Designing a minibinder against a MerR family regulator

A lone phenylalanine, set on a strand next to an arginine, was the only aromatic residue at the binding site on this bacterial MerR family transcriptional regulator. Nearby helices presented more arginines, a leucine and a patch of glycine and alanine.

The target sequence was: MTRSAAREGAMQIGEVAARTELSLRSLRHWEEVGLLKPSGRSEGGFRLYTEADVEKILVIRRMKPLGFSLEEMKAVMADIEILRQSEPDLADVAMARERLAAVRAEAGLRREKLERQLAMADEFIAILRREED

The starting binder, 74 residues long, was: QSGLEKLRKFFPDPENQRRAKALIKRFFEQTSLENYEALKAFFEENGNPKYSNDEFFEALADFEDDEEFLASLQ

Modelled complex:
Amino acid sequence: MTRSAAREGAMQIGEVAARTELSLRSLRHWEEVGLLKPSGRSEGGFRLYTEADVEKILVIRRMKPLGFSLEEMKAVMADIEILRQSEPDLADVAMARERLAAVRAEAGLRREKLERQLAMADEFIAILRREED
Amino acid sequence: QSGLEKLRKFFPDPENQRRAKALIKRFFEQTSLENYEALKAFFEENGNPKYSNDEFFEALADFEDDEEFLASLQ
Repeated sequence: MTRSAAREGAMQIGEVAARTELSLRSLRHWEEVGLLKPSGRSEGGFRLYTEADVEKILVIRRMKPLGFSLEEMKAVMADIEILRQSEPDLADVAMARERLAAVRAEAGLRREKLERQLAMADEFIAILRREED
Repeated sequence: QSGLEKLRKFFPDPENQRRAKALIKRFFEQTSLENYEALKAFFEENGNPKYSNDEFFEALADFEDDEEFLASLQ
């Protein structure tokens, strides 16, 4: 192989926090609860992350504002991993695609709810501005 | 071992401890590439050469849970 993503993108927790704009505490917590697993450990036992790990972290970061639970997020990440396997079981792929399609539909509904909440927030701010005068 | 004791190990020079705290505070307040690179470059230039960047940044995660250390950043 001309290049290994795991070798080329091997990153330590400080860089990962910076690239994902997450606290060091959040990254460690996500590992503790099983939401994220660093791809490796250095000889000294330090967490090593790949570019693929950063991509996974960014997916998780986008699910949180939509209000997905920890278990829902774990299920999404597990299904994405099934789709990314080099030789996946075809039945597993079909099931994962079906579950992810349902998640996409639910995410759309939650996005619509956030859009309505944004509009209500904008109206409140406008009310306060009118009262300032 | 407390975060303040670890900081002294990473930066034996008291002036560098003070400068490191300012950069660590910025990094904790905003975990951006700019703040990361500034802190990393500072450690590479001024940190105790016995320790690596990896050791330093792994220890920072423990500093975020150390109330005495966090108070010292104020």

All structures and outcomes here came from structure prediction rather than measurement, and real binding may differ.

At the start, the binder's fourth helix and the following loop faced the target's Arg47, Arg28 and Arg25 with acidic side chains. Binder Phe27 lay against target Leu24, and binder Tyr36 covered target Gly14, Glu15 and Ala18. Every replacement was made in the binder, and each variant was compared with the parent sequence, meaning the best design up to that point.

The first variant combined Tyr36 to Arg, Glu55 to Met and Glu58 to Trp, and was predicted to be very harmful. The binder could no longer be placed reliably on the target. In the parent, both glutamates had rested on target Phe46, and Glu58 had formed a salt bridge with target Arg47. Losing that charge pair or the tyrosine ring could have been responsible.

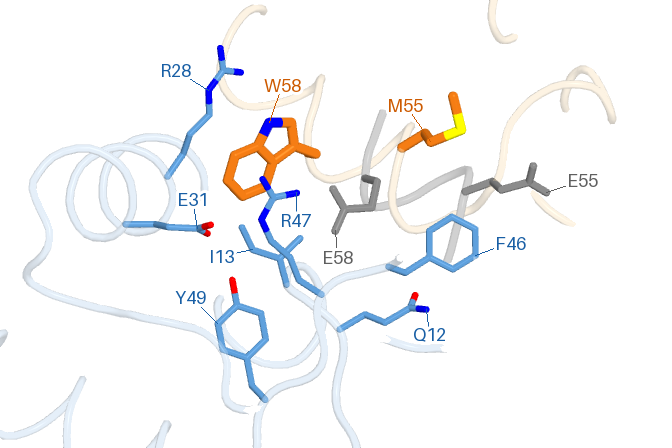
Glu58 to Trp and Glu55 to Met near target Phe46 and Arg47, with old side chains in gray, new ones in orange and target residues in blue. Throughout, dashed lines are the polar contacts of just the one model drawn; the text follows the consensus of the predictions, so the two can differ.

Glu64 to Lys was predicted to weaken binding greatly, leaving no dependable bound arrangement. The glutamate had hydrogen-bonded to the backbone of target Leu24 and Arg25, at the start of a helix. Exposed backbone NH groups at such a spot suit a carboxylate. Lysine cannot accept those bonds with its side chain and was probably also repelled by the arginine.

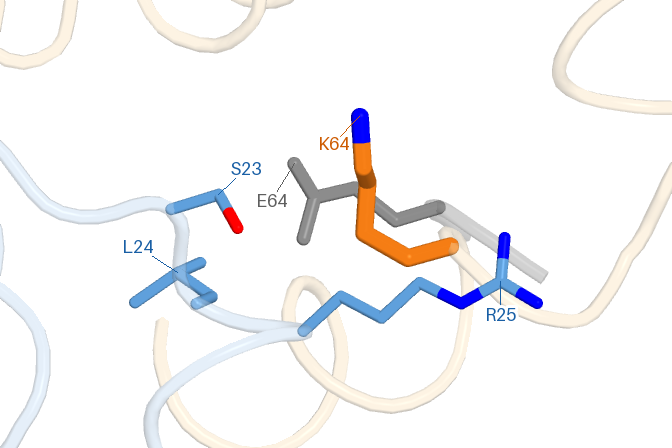
Glu64 to Lys beside target Ser23, Leu24 and Arg25.

With Asp54 to Gly, the modelled interface improved. The aspartate, in the fourth helix, had leaned against target Gln12, whereas glycine hydrogen-bonded to it through the binder's backbone. Binder Glu58 also reached target Ile13, although the backbone of Glu64 lost its bond to target Arg25. Removing the side chain may have let the helix settle closer. This variant became the parent sequence.

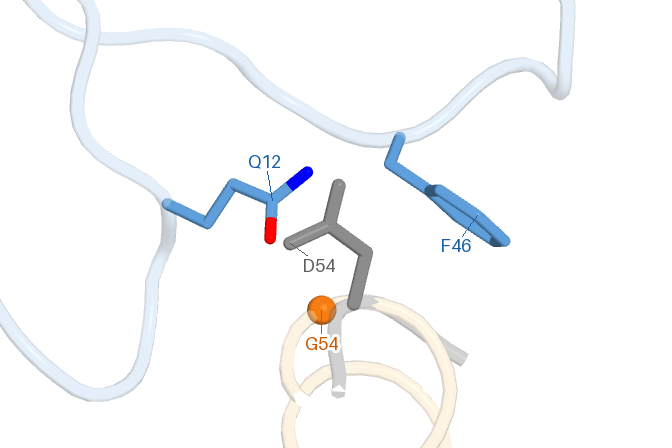
Asp54 to Gly near target Gln12 and Phe46.

Thr31 to Lys, Asn53 to Ser and Glu58 to Asp together had a positive predicted effect. Loop residue 31 gave up its contacts with target Leu22 and lay against target Ala17. Ser53 hydrogen-bonded to target Gln12, which asparagine had only grazed. Asp58 left target Ile13 but retained the contact with target Phe46, the salt bridge to target Arg47 and the bond to that arginine's backbone. It also packed against the arginine, and its own backbone bonded to target Arg28. The shorter acid may have fitted more snugly, though no replacement could be credited alone. All three were carried forward into the new parent sequence.

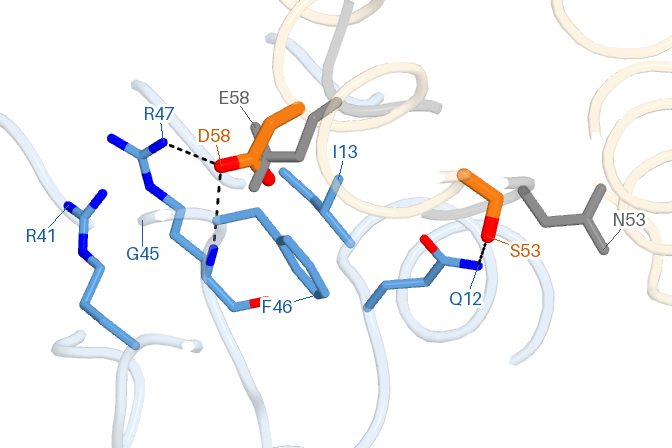
Glu58 to Asp and Asn53 to Ser with target Gln12, Phe46 and Arg47.

Lys31 to Pro, Gly54 to Asp and Asp58 to Glu made the modelled interface deteriorate sharply. Proline shifted to target Glu21 and Leu22, and position 54 lost its backbone bond to target Gln12. Glu58 kept the salt bridge but lacked the hydrogen bonds to target Arg28 and the Arg47 backbone. This suggested that close fit mattered as well as charge, although proline could also have disturbed the loop.

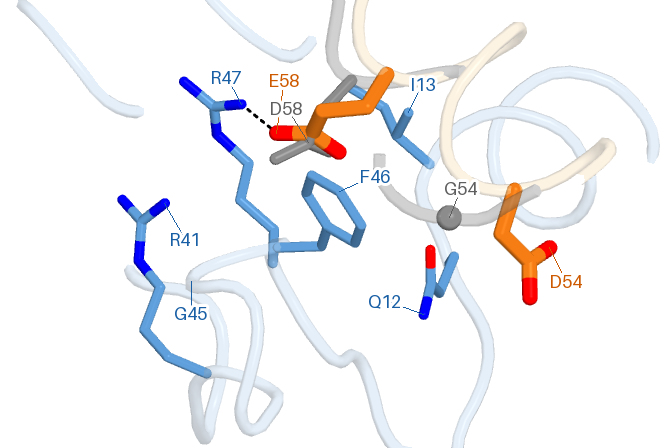
Asp58 to Glu and Gly54 to Asp near target Gln12, Phe46 and Arg47.

Ala61 to Val was predicted to be harmful. Valine kept alanine's contacts with target Leu24 and Arg28 and added target Ile13. However, binder Phe27 came away from target Leu24, and Asp58 lost its bond to target Arg28 and its packing against target Arg47. Extra bulk on this face of the fourth helix apparently gained a contact at its neighbours' expense.

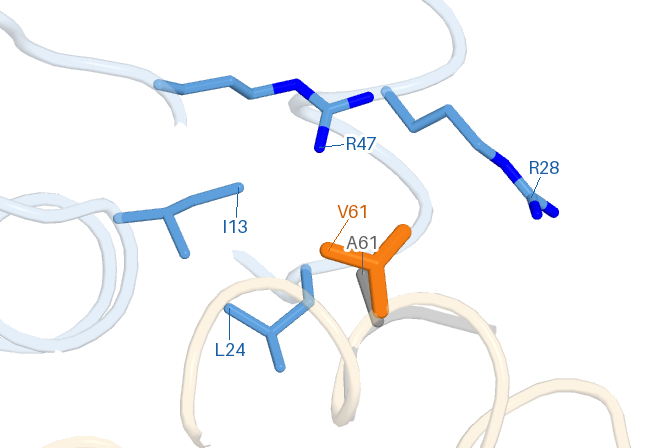
Ala61 to Val among target Ile13, Leu24, Arg28 and Arg47.

For Leu60 to Ile, the predicted effect was negative. Leucine had reached from the fourth helix to target Leu24, while isoleucine made no consistent contact with the target. Binder Phe28 now touched that leucine, evidently without making up the loss. Since the two side chains are isomers, the position of the branch probably mattered.

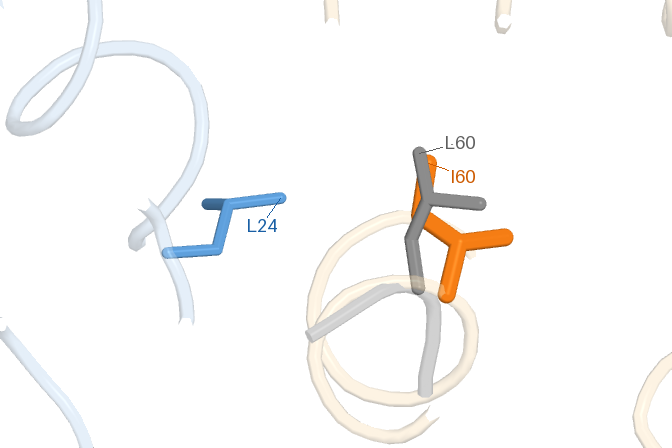
Leu60 to Ile beside target Leu24.

Tyr36 to Gly, Phe57 to Thr and Asp58 to Glu were predicted to weaken binding severely, and no trustworthy complex emerged. Both rings had covered target Gly14, whose lack of a side chain leaves room for large partners. Removing them probably left a hollow, though their contribution could not be separated from that of the longer acid.

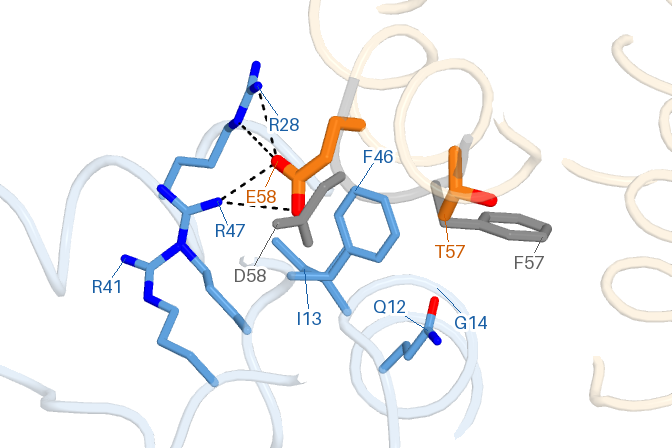
Asp58 to Glu and Phe57 to Thr near target Gly14, Phe46 and Arg47.

The modelled interface deteriorated with Phe28 to Tyr, Lys31 to Ile and Glu55 to Ser. Residue 28 still only brushed target Leu24. Ile31 kept target Ala17 and spread over target Glu21, Leu22 and Ser23, and Ser55 settled on target Phe46. Meanwhile, binder Phe27 left target Gly14, Leu33 left target Arg19, and Ser53 lost its bond to target Gln12. These losses may have outweighed the broader loop contact.

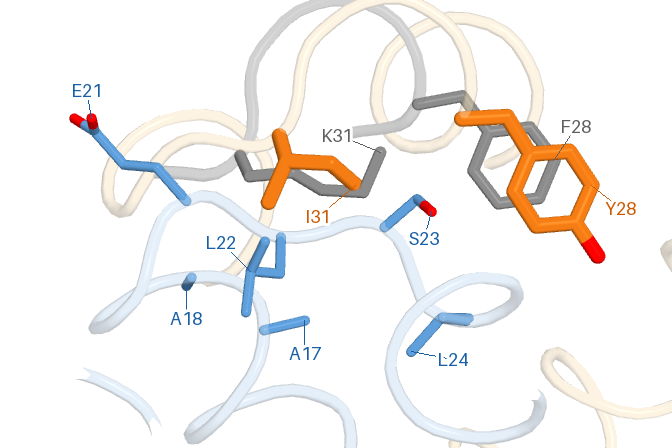
Lys31 to Ile and Phe28 to Tyr near target Ala17 and Glu21 through Leu24.

Tyr36 to Asn was predicted to weaken binding. From the third helix, tyrosine had spanned target Gln12, Gly14, Glu15 and Ala18 and hydrogen-bonded to the glutamine. Asparagine packed only against target Gly14 and bonded to the backbone of target Glu15, while binder Gly54 lost its bond to target Gln12. A small polar group seemed a poor substitute for a broad ring.

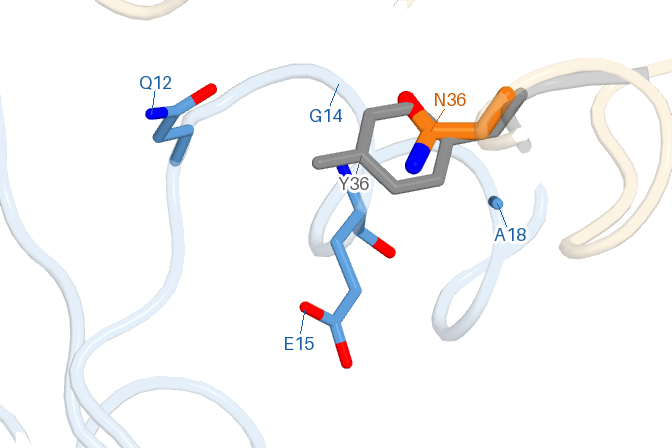
Tyr36 to Asn over target Gln12, Gly14, Glu15 and Ala18.

Lys31 to Ser, Gly54 to Met and Asp58 to Gly had a strongly negative predicted effect. Serine bonded to the backbone of target Leu22, and methionine touched target Gln12 and Leu48 in place of glycine's hydrogen bond. Gly58 merely skimmed target Phe46, with nothing left of the aspartate's hold on the arginines. That loss was a plausible cause, as was crowding at position 54.

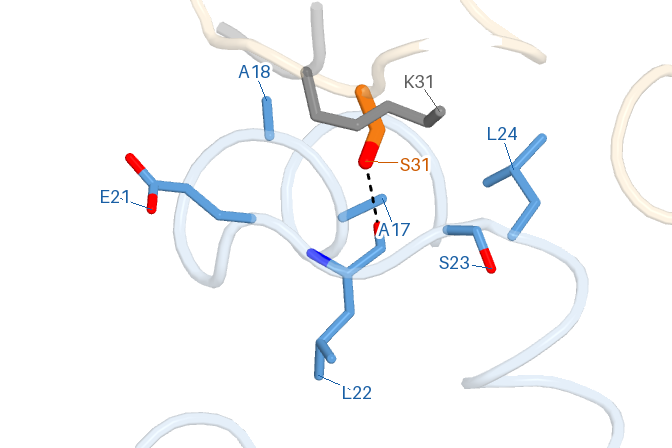
Lys31 to Ser near target Ala17, Glu21 and Leu22.

Glu64 to Asp was predicted to be harmful. Aspartate still bonded to the backbone of target Leu24 and Arg25, but its packing moved from target Ser23 and Leu24 to the arginine. Binder Lys31 also shifted off target Ala17. With charge unchanged, glutamate's extra reach was the likely advantage.

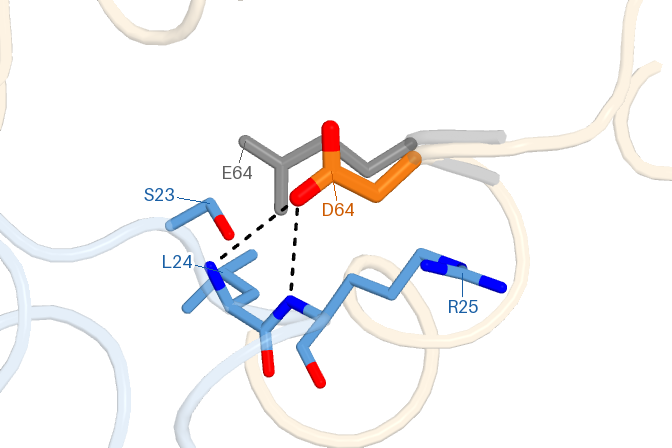
Glu64 to Asp beside target Ser23, Leu24 and Arg25.

After Leu33 to His, Asp58 to Tyr and Glu64 to Leu, the modelled interface deteriorated drastically, and the binder's position became uncertain. Leu33 had lain against target Ala18 and Arg19. The other replacements removed the carboxylates facing target Arg47 and the helix start at target Leu24, probably loosening both regions at once.

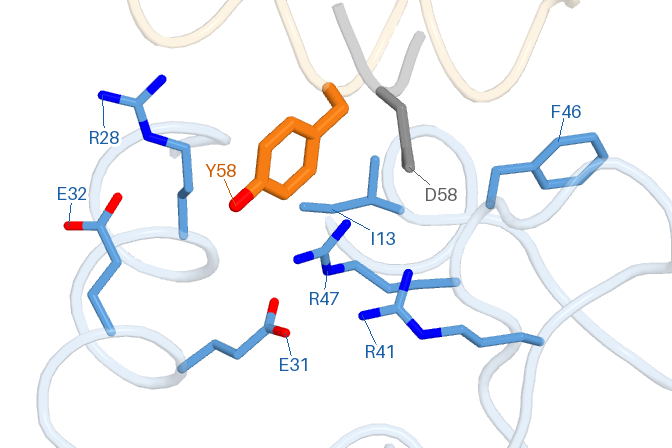
Asp58 to Tyr near target Arg28, Phe46 and Arg47.

Asp58 to Asn alone was predicted to be very harmful. Asparagine preserved the backbone bond to target Arg28 and the contact with target Phe46. At target Arg47, however, a hydrogen bond replaced the salt bridge, the packing and the bond to the arginine's backbone. Because the amide is almost the same size as the acid, this was the clearest sign that position 58 needed negative charge.

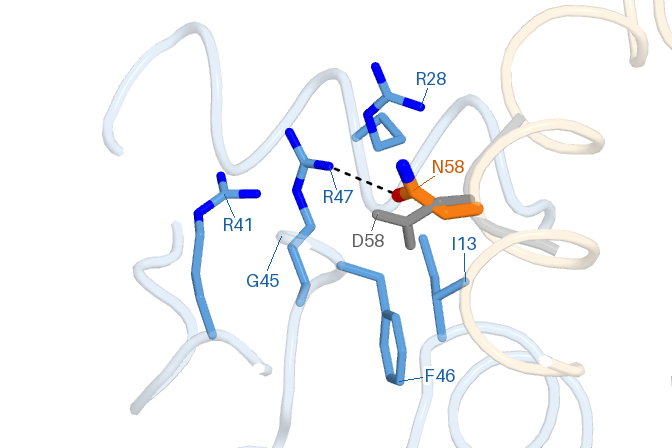
Asp58 to Asn with target Arg28, Phe46 and Arg47.

The predicted effect of Leu60 to Val, Ala61 to Asp and Asp65 to Tyr was strongly negative, with no reliable binding geometry. Residues 60 and 61 had both touched target Leu24, and loop residue Asp65 had formed a salt bridge with target Arg25. Shortening a nonpolar side chain, pressing a charge against leucine and removing an ion pair could each have contributed.

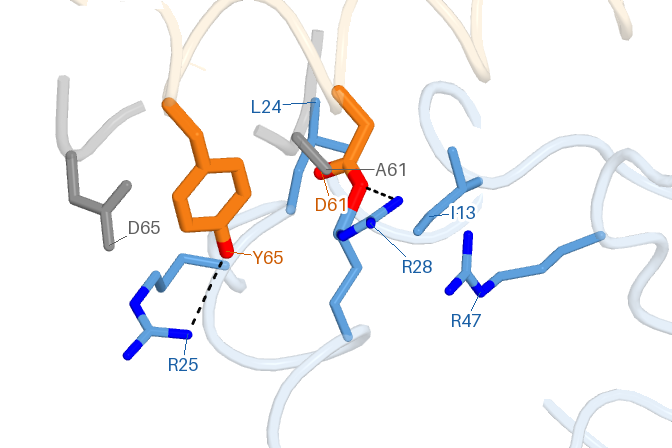
Ala61 to Asp and Asp65 to Tyr near target Leu24, Arg25 and Arg28.

Tyr36 to Phe was predicted to be harmless, with no clear gain. Phenylalanine covered the same patch of target Gln12, Gly14, Glu15 and Ala18, although the bonds from the tyrosine and from binder Gly54 to that glutamine disappeared. Set beside the asparagine variant, this implied that the ring mattered more than its hydroxyl. The parent sequence kept tyrosine.

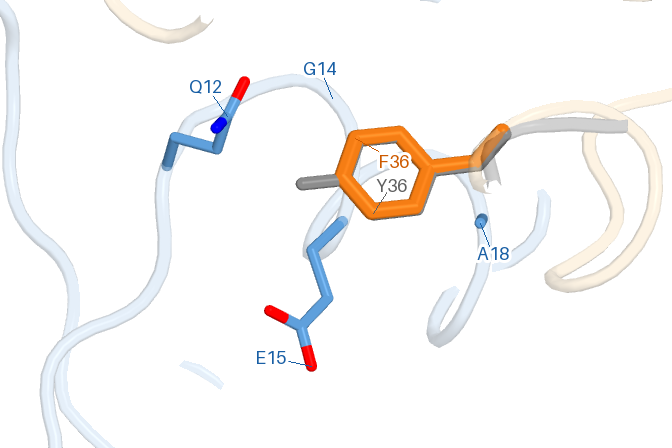
Tyr36 to Phe over target Gln12, Gly14, Glu15 and Ala18.

Lys31 to Arg, Leu60 to Lys and Ala61 to Leu were predicted to weaken binding greatly. Arginine made wider contact along target Glu21 to Ser23, but residues 60 and 61 left target Leu24 and scarcely reached target Arg28. Binder Phe27 also lost target Gly14 and Leu24. Added charge and bulk appeared to have broken up the nonpolar cluster around that leucine.

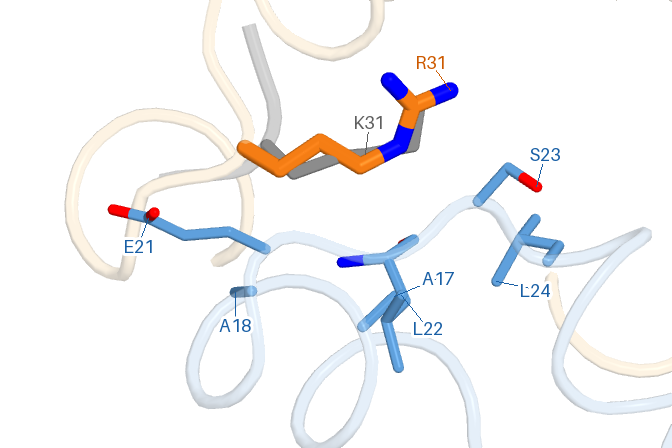
Lys31 to Arg near target Ala17, Glu21, Leu22 and Ser23.

Phe27 to Ser, Glu55 to Ser and Phe57 to Glu were predicted to be highly harmful, and the model found no convincing placement for the binder. Glu55 had only grazed target Gly44 and Phe46, whereas both phenylalanines had covered target Gly14, with Phe27 also reaching target Leu24 from the second helix. Exchanging the rings for polar groups was the likelier cause, though neither was tested alone.

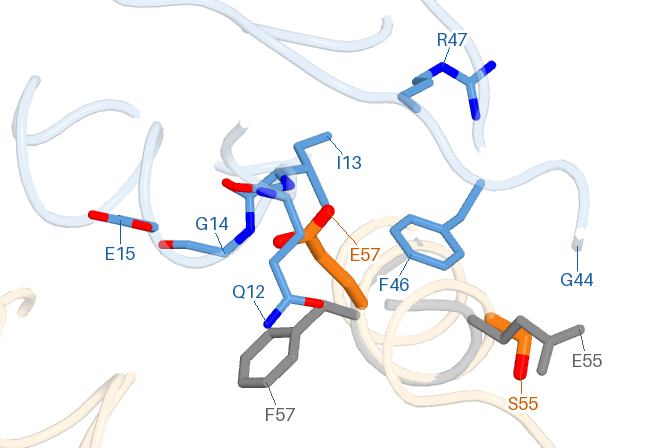
Phe57 to Glu and Glu55 to Ser, overlaid on the parent's pose, near target Gly14, Gly44 and Phe46.

The best design overall carried Thr31 to Lys, Asn53 to Ser, Asp54 to Gly and Glu58 to Asp. Its interface was modelled with confidence, and together these replacements were predicted to strengthen binding greatly over the start.

Its sequence was: QSGLEKLRKFFPDPENQRRAKALIKRFFEQKSLENYEALKAFFEENGNPKYSSGEFFDALADFEDDEEFLASLQ

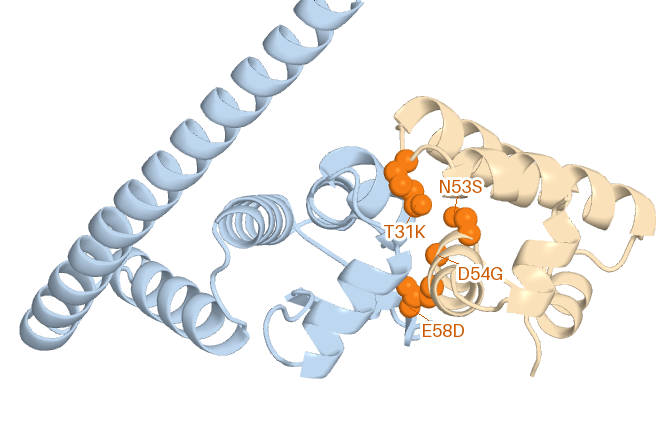
The whole final complex, with the target in pale blue, the binder in pale orange and side chains that differ from the start as orange spheres.

The predictions favored a binder with precisely placed acids: aspartate at 58 against target Phe46 and Arg47, and the longer glutamate at 64 against the backbone of target Leu24 and Arg25. Binder Asp62 and Asp65 added salt bridges to target Arg28 and Arg25, though neither was varied alone. Nonpolar coverage came from tyrosine or phenylalanine at 36, with Phe27 and Phe57 around target Gly14 and Leu60 on target Leu24. Small residues were favored where the fourth helix came close, namely glycine at 54 and alanine at 61, while the separate value of Lys31 and Ser53 remained unresolved. The predictions argued against neutralizing position 58, shortening or reversing the acid at 64, removing the aromatic rings, enlarging residue 61, or accepting extra loop contacts at the cost of the central packing.